User: The target is a carrier domain-containing protein from Gammaproteobacteria, and the binder is a nanobody.
Target sequence: MTEQYQELVDWVITKKKLPVDFSLDQDLVDSGILDSLFFVEYVLMIQELSGKEIEVGEELLESTRSLTKVKTNFFQ
Starting nanobody, numbered sequentially from its first residue: EVQLVESGGGLVQAGGSLGLSCSASGLTVKSYIMGWYRQAPGKQREFVARIYRVGITLYADTVKGRFTISRDNAKNTVYLQMNSLKPEDTAVYYCSSRRFNREPYWGQGTLVTVSS

Structure prediction before any mutation:
């Protein structure tokens, strides 16, 4: 679980060219990091690395809008 | 028994192109996280490119825009197309496969030499 979460974090940092010390609590929606095209890949990668099936719905964005929320909702 | 066999390595001039292949047996490439790593003499093995089971790719910054990883599930083969090669790309290139929570399998490697 923890190794899989770290791989997700590293993938996001690499894909979006973020600093290595990027805050996991930072809001990815308000910062513009989660644009609509990247969001599709992001959800697919959360499923790939967590092994959990993610349902598209009204709460999906809120549960994934920071890497800390992703850890709490999908990697615990 | 899992085997990964790299091929396509050789000598190429700087600025040239080269395609590597990794033929897999004992596993289905579609079901594994497949990747390419490289190791220059006296250096640590470094990440080059990866393709996840869902088809999403990732590249090291040093190769982004020049290298392309792909796979052919029917041939059970993974490819690395290398364009705009530089002398710094000289290395032994290794194919890797892993499941999510296991140590990777490795091929024996194929040597790529880029001359100036």
């Amino acid at each position: 679980m923890t190794e899989q979460y770290q791989e997700l974090v590293d993938w996001v940092i690499t894909k979006k060219k973020l600093p290595v010390d990027f805050s996991l609590d930072q809001d990815l929606v308000d910062s513009g990091i989660l644009d609509s095209l990247f969001f599709v890949e992001y959800v697919l990668m959360i499923q790939e690395l967590s092994g959990k099936e993610i349902e598209v719905g009204e709460e999906l964005l809120e549960s994934t809008r920071s890497l800390t929320k992703v850890k709490t909702n999908f990697f615990q | 028994e899992v085997q990964l066999v790299e091929s396509g390595g050789g000598l190429v001039q700087a600025g040239g192109s080269l395609g590597l292949s990794c033929s897999a047996s004992g596993l289905t490439v579609k079901s594994y996280i497949m990747g390419w790593y490289r190791q220059a003499p006296g250096k640590q093995r470094e990440f080059v490119a990866r393709i996840y089971r869902v088809g999403i790719t990732l590249y090291a910054d040093t190769v982004k825009g020049r290298f392309t990883i792909s796979r052919d599930n029917a041939k059970n083969t993974v490819y690395l197309q290398m364009n705009s090669l530089k002398p710094e790309d000289t290395a032994v290139y290794y194919c890797s496969s892993r499941r999510f929570n296991r140590e990777p399998y490795w091929g024996q490697g194929t040597l790529v030499t880029v001359s100036s």
The structures and the effects on binding discussed here all come from a computer model's scoring of the interface, not from measurements.
The first round makes two replacements in CDR2: histidine in place of Tyr52 and proline in place of Ile56. Tyr52 hydrogen-bonds to the target's Glu7 and packs against Glu7, Met45 and Glu48; Ile56 packs against the target's Trp11, Glu41, Leu44 and Met45. Is this pair likely to make the binder stickier toward the target?

Model: No, it is predicted to be less sticky, so the starting design stays the incumbent. The model gives no reliable placement for either new side chain, so their contacts can't be read. A plausible reason is that both replacements shrink the nonpolar surface offered to the target's helices, though the round can't say which one matters more.

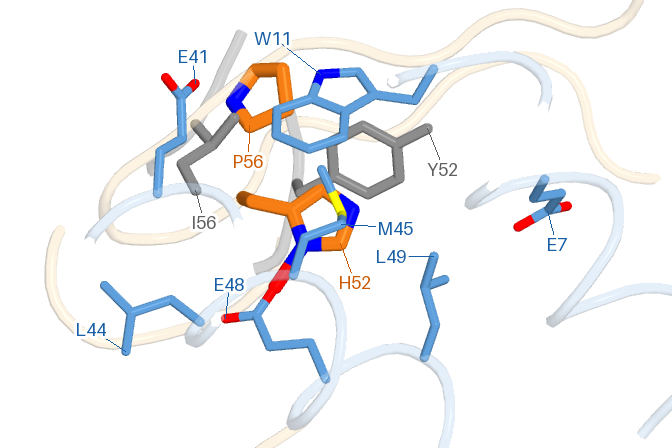
Histidine in place of Tyr52 and proline in place of Ile56, with the old side chains gray, the new ones orange and target residues including Glu7, Trp11, Met45 and Glu48 blue. Each close-up shows one of several predicted models, with close polar atoms joined by dashes; the text counts only contacts that most of the models share.

User: The next round puts methionine in place of Ile33, in CDR1, and arginine in place of Tyr52. Ile33 makes only slight contact with the target's Glu48, while Tyr52 has the contacts already described. Does this reduce binding to the target?

Model: Yes, the prediction is reduced binding, and the incumbent is unchanged. Neither new side chain is placed with confidence. Arginine might have been expected to suit the acidic Glu7 and Glu48, but the binder already has arginines at 50, 53 and 98 here, so a further positive charge may add repulsion while the aromatic ring is lost.

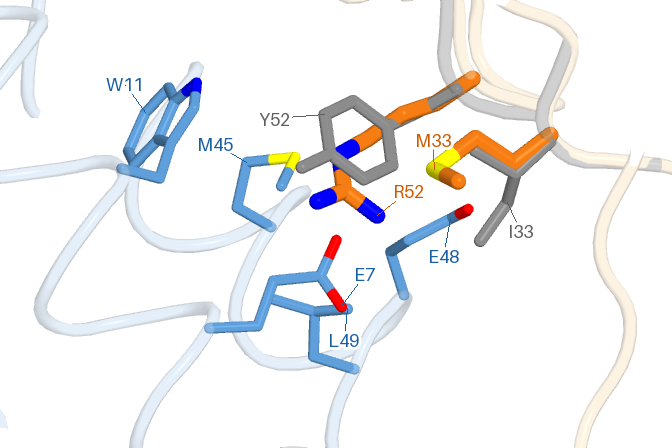
Methionine in place of Ile33 and arginine in place of Tyr52, laid onto the earlier design's pose, near the target's Glu7, Met45 and Glu48.

User: Now glycine in place of Leu58, in CDR2, with tyrosine in place of Phe100, in CDR3. Leu58 packs against the target's Trp11, Thr14 and Lys15; Phe100 packs against Gln4 and Leu49. Would the two together tighten or loosen the grip on the target?

Model: Tighten it, by the model's estimate. This design becomes the incumbent, carrying Gly58 and Tyr100. Gly58 has no lasting contact with the target, and two hydrogen bonds disappear: one from Arg53's side chain to the backbone of Glu48, the other from Thr57's backbone to Lys15. Tyr100, however, packs against Leu49, Ser50 and Gly51, and its backbone hydrogen-bonds to Gln4. Tyrosine's mix of aromatic and polar character may suit that stretch, where a helix runs into a loop, but the round doesn't separate the two replacements.

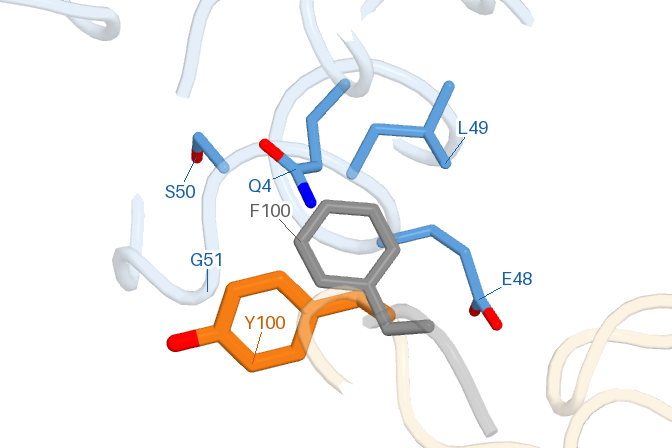
Tyrosine in place of Phe100, near the target's Gln4, Leu49, Ser50 and Gly51.

User: A single replacement next: glycine in place of Arg102, in CDR3. Arg102 has no lasting contact with the target. In the computational model, does this tighten or loosen the complex?

Model: It tightens the modelled complex, and Gly102 joins Gly58 and Tyr100 in the incumbent. The contacts don't explain why. Gly102 touches nothing on the target either, and Tyr100 even loses its backbone hydrogen bond to Gln4, though it still packs against Leu49, Ser50 and Gly51.

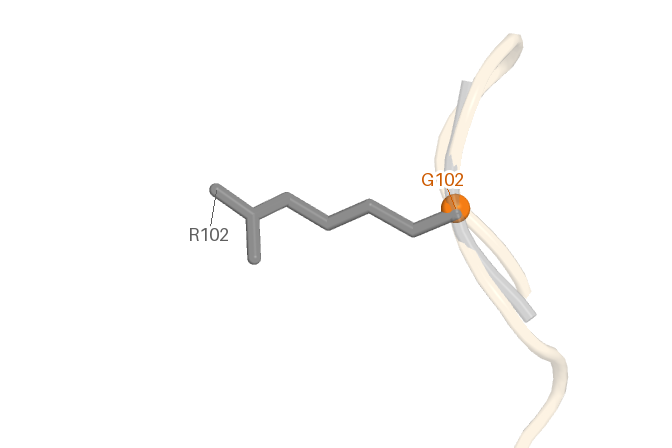
Glycine in place of Arg102, with no target residue close enough to be drawn.

User: Staying in CDR3, take aspartate in place of Arg99 and valine in place of Tyr100. Arg99 has no steady contact with the target; Tyr100 packs against Leu49, Ser50 and Gly51. Does this reduce the binder's affinity for the target?

Model: Yes, predicted affinity seems to decrease, and the incumbent holds. Asp99 is also without target contact. Val100 packs against Gln4 and Leu49 and regains the backbone hydrogen bond to Gln4, while Asn101 gains a hydrogen bond to Gln4 as well. What goes missing is the packing on Ser50 and Gly51, perhaps because valine is smaller than tyrosine. Asp99 could also contribute.

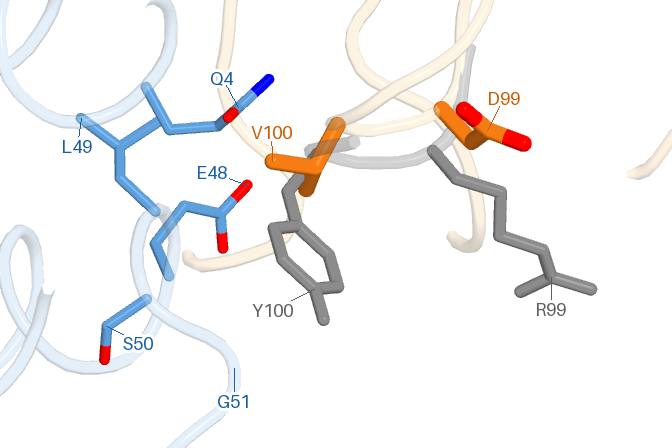
Aspartate in place of Arg99 and valine in place of Tyr100, near the target's Gln4, Leu49, Ser50 and Gly51.

User: Valine in place of Tyr100 comes up again, this time with serine in place of Lys30, in CDR1. Lys30 has no lasting target contact. Does this combination confer improved recognition of the target?

Model: No, recognition is predicted to worsen, and the incumbent stays. Ser30 makes no steady contact. Val100 again has its backbone hydrogen bond to Gln4 and packs on Leu49, but not on Ser50 or Gly51. Valine has now been in two losing pairs with different partners, which points toward it without proving the case.

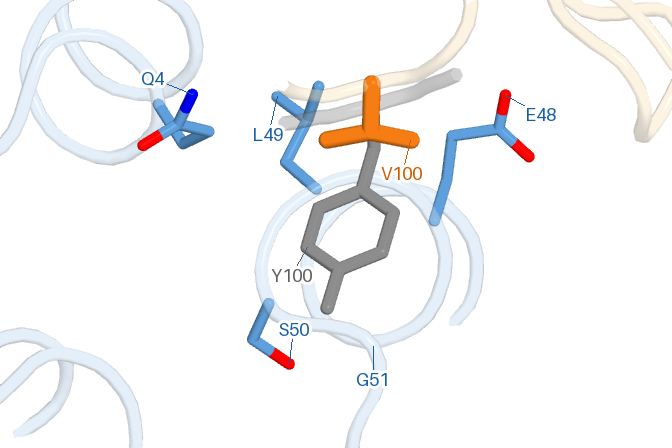
Valine in place of Tyr100, near the target's Gln4, Leu49, Ser50 and Gly51.

User: Next is one replacement in CDR3, serine in place of Asn101, which only grazes the target's Gln4. Is it likely to make the binder stickier toward the target?

Model: No, much less sticky, according to the prediction, so Asn101 remains in the incumbent. The contacts offer little explanation: Ser101 grazes Gln4 just as asparagine did, and Ile33 even picks up packing on Glu48. The large drop is a warning that a residue with few visible contacts can still matter.

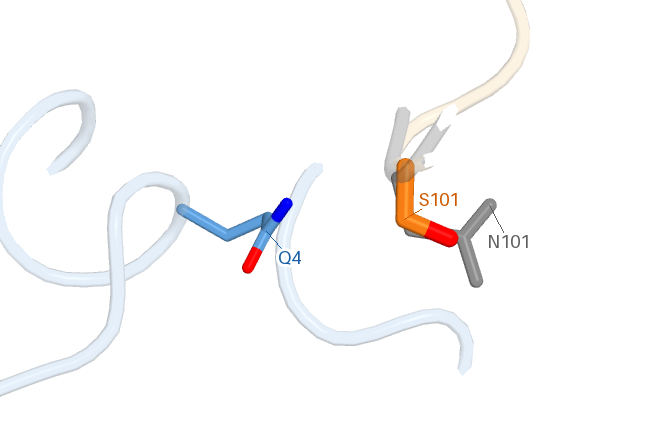
Serine in place of Asn101, near the target's Gln4.

User: This round has valine in place of Ile33 and threonine in place of Ile56. Ile33 still has only slight contact with Glu48; in the incumbent, Ile56 packs against Trp11, Glu41 and Met45. Does the pair reduce binding to the target?

Model: Yes, the model predicts a large reduction, and the incumbent stands. Neither new side chain has a trustworthy position. Threonine is smaller and more polar than isoleucine, so it probably suits the nonpolar surface of Trp11 and Met45 less well, but Val33 can't be ruled out as a contributor.

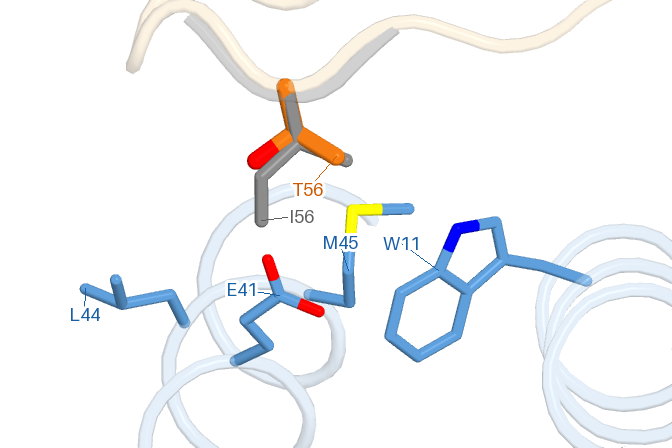
Threonine in place of Ile56, laid onto the earlier design's pose, near the target's Trp11, Glu41, Leu44 and Met45.

User: Back to CDR3, with serine in place of Tyr100 and nothing else. The tyrosine packs against Leu49, Ser50 and Gly51. Would that tighten or loosen the grip on the target?

Model: Loosen it, by prediction, leaving the incumbent as it was. Ser100 keeps only the packing on Leu49, although Asn101 now packs against Gln4. With no partner replacement, the loss belongs to position 100 itself. Serine, like valine, is probably too small to cover what the tyrosine ring covers.

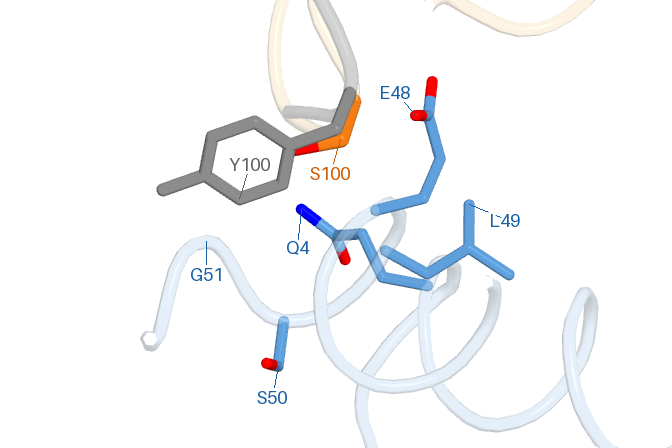
Serine in place of Tyr100, near the target's Gln4, Leu49, Ser50 and Gly51.

User: Now leucine in place of Gly58 comes together with serine in place of Asn101. Gly58 has no steady target contact, and Asn101 grazes Gln4. In the computational model, does this tighten or loosen the complex?

Model: It loosens the modelled complex considerably, and the incumbent is kept. Leu58 does pack against Trp11 and Thr14, while Ser101 still only grazes Gln4. Since serine at 101 gave a large loss by itself, it may account for much of this one, so the round says little about leucine at 58.

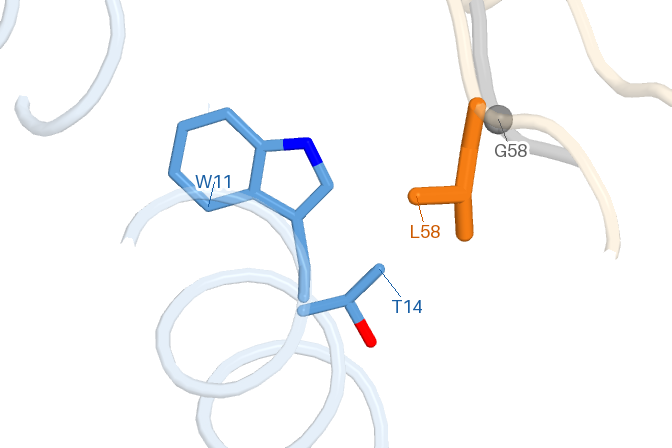
Leucine in place of Gly58, near the target's Trp11 and Thr14.

User: Two arginines change next: threonine in place of Arg53, in CDR2, and asparagine in place of Arg98, in CDR3. Arg53 forms a salt bridge with the target's Glu48, packs on it and hydrogen-bonds to it through its backbone; Arg98 forms a salt bridge with Glu7. Does this reduce the binder's affinity for the target?

Model: Yes, predicted affinity seems to decrease sharply, and both arginines stay in the incumbent. The new side chains have no dependable placement. Both are uncharged, so neither can form a salt bridge with a glutamate, which is the likely reason. The share owed to each is unknown.

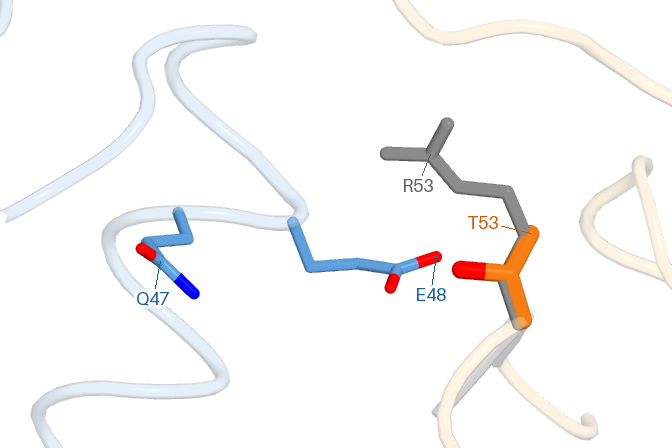
Threonine in place of Arg53, laid onto the earlier design's pose, near the target's Gln47 and Glu48.

User: What about methionine in place of Tyr52 with tryptophan in place of Arg53? Tyr52 hydrogen-bonds to Glu7 and packs on Glu7, Met45 and Glu48, and Arg53 has the Glu48 contacts just described. Does this confer improved recognition of the target?

Model: No, the model expects recognition to worsen greatly, and the incumbent is unchanged. Neither replacement is confidently positioned. Both are large and mostly nonpolar, so bulk alone probably can't stand in for the charge of Arg53 beside an acidic residue. Tyr52's part in the loss can't be separated out.

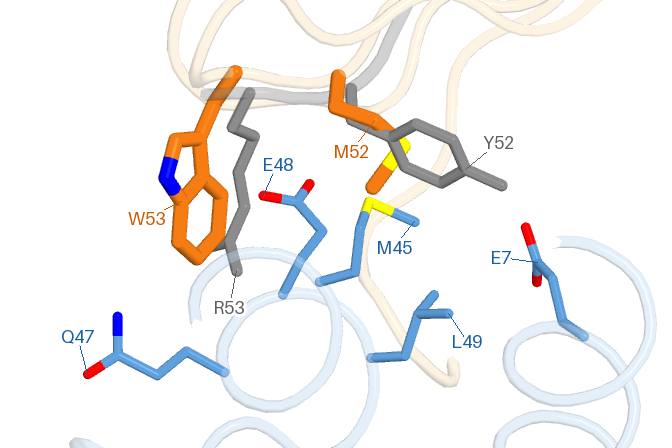
Methionine in place of Tyr52 and tryptophan in place of Arg53, laid onto the earlier design's pose, near the target's Glu7, Met45 and Glu48.

User: The following round pairs asparagine in place of Tyr52 with phenylalanine in place of Tyr100. Their contacts in the incumbent are as before: Glu7, Met45 and Glu48 for Tyr52, and Leu49, Ser50 and Gly51 for Tyr100. Is this likely to make the binder stickier toward the target?

Model: No, it is predicted to be far less sticky, and both tyrosines remain in the incumbent. No reliable pose is available for either new residue. Asparagine lacks an aromatic ring and phenylalanine lacks the hydroxyl, so each gives up part of what tyrosine offers, but the model can't divide the blame.

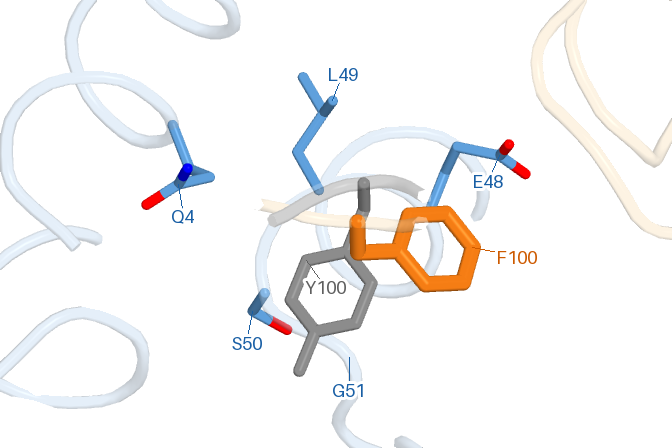
Phenylalanine in place of Tyr100, laid onto the earlier design's pose, near the target's Gln4, Leu49, Ser50 and Gly51.

User: Next come serine in place of Lys30 and tryptophan in place of Gly58. Neither Lys30 nor Gly58 has lasting contact with the target. Does this pair reduce binding?

Model: No, predicted binding increases. The new incumbent carries Ser30 and Trp58 along with Tyr100 and Gly102. Ser30 still touches nothing, but Trp58 packs against the target's Asp10 and Trp11, and Asn101 now packs on Gln4. A broad aromatic side chain against Trp11 is a reasonable explanation, though Ser30 was not tested apart from it.

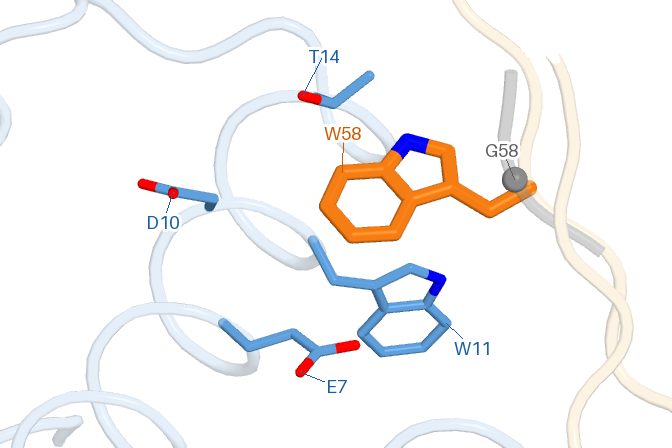
Tryptophan in place of Gly58, near the target's Glu7, Asp10, Trp11 and Thr14.

User: On that incumbent, put tyrosine in place of Arg53 and asparagine in place of Arg98. The arginines still form their salt bridges, Arg53 with Glu48 and Arg98 with Glu7. Would this tighten or loosen the grip on the target?

Model: Loosen it, and by a wide margin in the prediction, so the incumbent keeps both arginines. The new side chains can't be placed with confidence. As with threonine and tryptophan at 53, tyrosine brings no positive charge to Glu48, and asparagine brings none to Glu7.

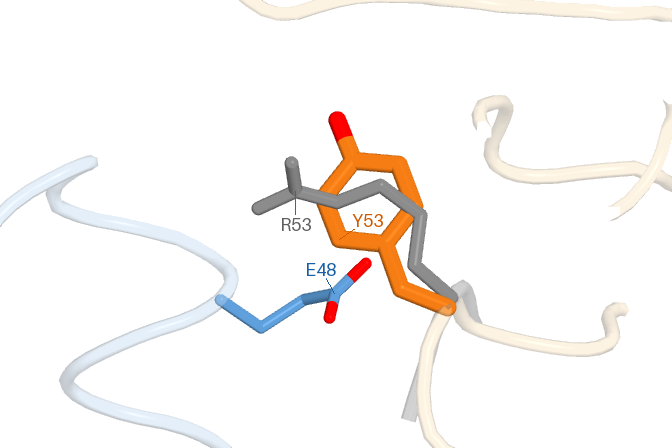
Tyrosine in place of Arg53, laid onto the earlier design's pose, near the target's Glu48.

User: Then leucine in place of both Arg50 and Ile56, in CDR2. Arg50 forms a salt bridge with Glu7, and Ile56 packs against Trp11, Glu41 and Met45. In the computational model, does this tighten or loosen the complex?

Model: It loosens the modelled complex severely, and the incumbent is retained. Neither leucine has a reliable position. Leucine at 50 can't pair with the charge of Glu7, which probably hurts. Leucine at 56 is still nonpolar, so its effect is harder to guess, and the round doesn't isolate it.

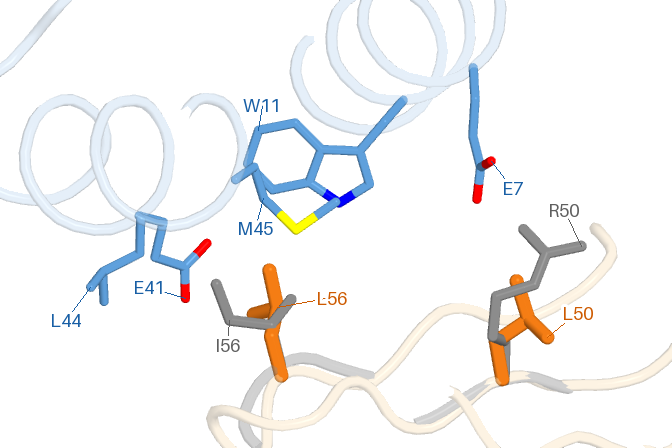
Leucine in place of Arg50 and of Ile56, laid onto the earlier design's pose, near the target's Glu7, Trp11, Glu41, Leu44 and Met45.

User: Finally, serine in place of Arg98 alone, which removes the residue that forms a salt bridge with Glu7. Does it reduce the binder's affinity for the target?

Model: Yes, predicted affinity seems to decrease by a large amount, and the incumbent stands. Ser98 has no confident placement, and being uncharged it can't replace the salt bridge. With only one replacement, the loss can be assigned to position 98.

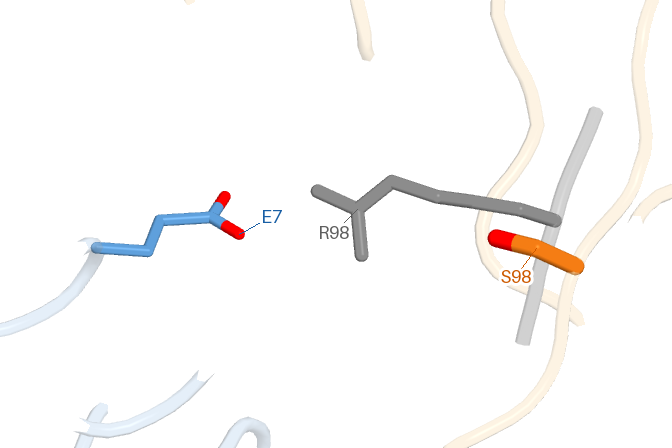
Serine in place of Arg98, near the target's Glu7.

User: So which design is best overall, and what does this target want from a binder?

Model: The best is the incumbent from the round that brought in Ser30 and Trp58. It differs from the start by Ser30, Trp58, Tyr100 and Gly102, and is predicted to bind far better, with moderate confidence in its interface.
Final nanobody: EVQLVESGGGLVQAGGSLGLSCSASGLTVSSYIMGWYRQAPGKQREFVARIYRVGITWYADTVKGRFTISRDNAKNTVYLQMNSLKPEDTAVYYCSSRRYNGEPYWGQGTLVTVSS

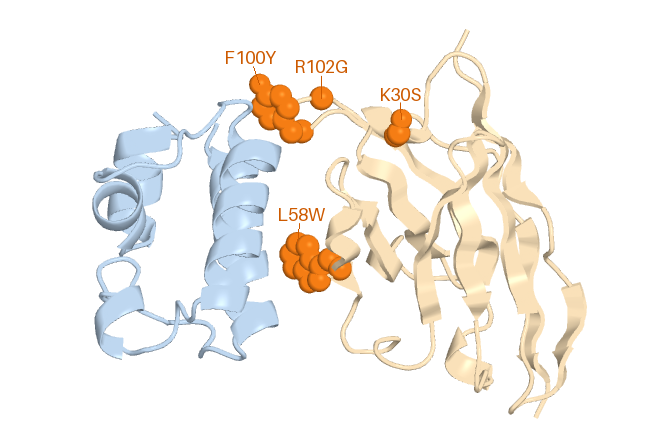
The whole final complex, with the target pale blue, the binder pale orange and the side chains that differ from the start shown as orange spheres.

The predictions favor positive charge facing the target's acidic helices. Arg50 and Arg98 pair with Glu7, and Arg53 pairs with Glu48. The case is firmest at 98, where a lone replacement was costly; at 50 and 53, uncharged side chains lost only in company.

Between those charges, the model favors Tyr52 against Glu7, Met45 and Glu48, and Ile56 against Trp11 and Met45. Every replacement tried at either position lost, but always alongside another. At 58, tryptophan against Asp10 and Trp11 looks best, with Ser30's share unsettled.

At 100, tyrosine suits Leu49, Ser50 and Gly51. Serine alone was worse, valine lost in two pairs, and phenylalanine lost beside a change at 52. Asn101 is best left alone, and glycine at 102 helps, though contacts explain neither. Above all, the predictions advise against removing the arginines that face Glu7 and Glu48, or trimming the side chain at 100.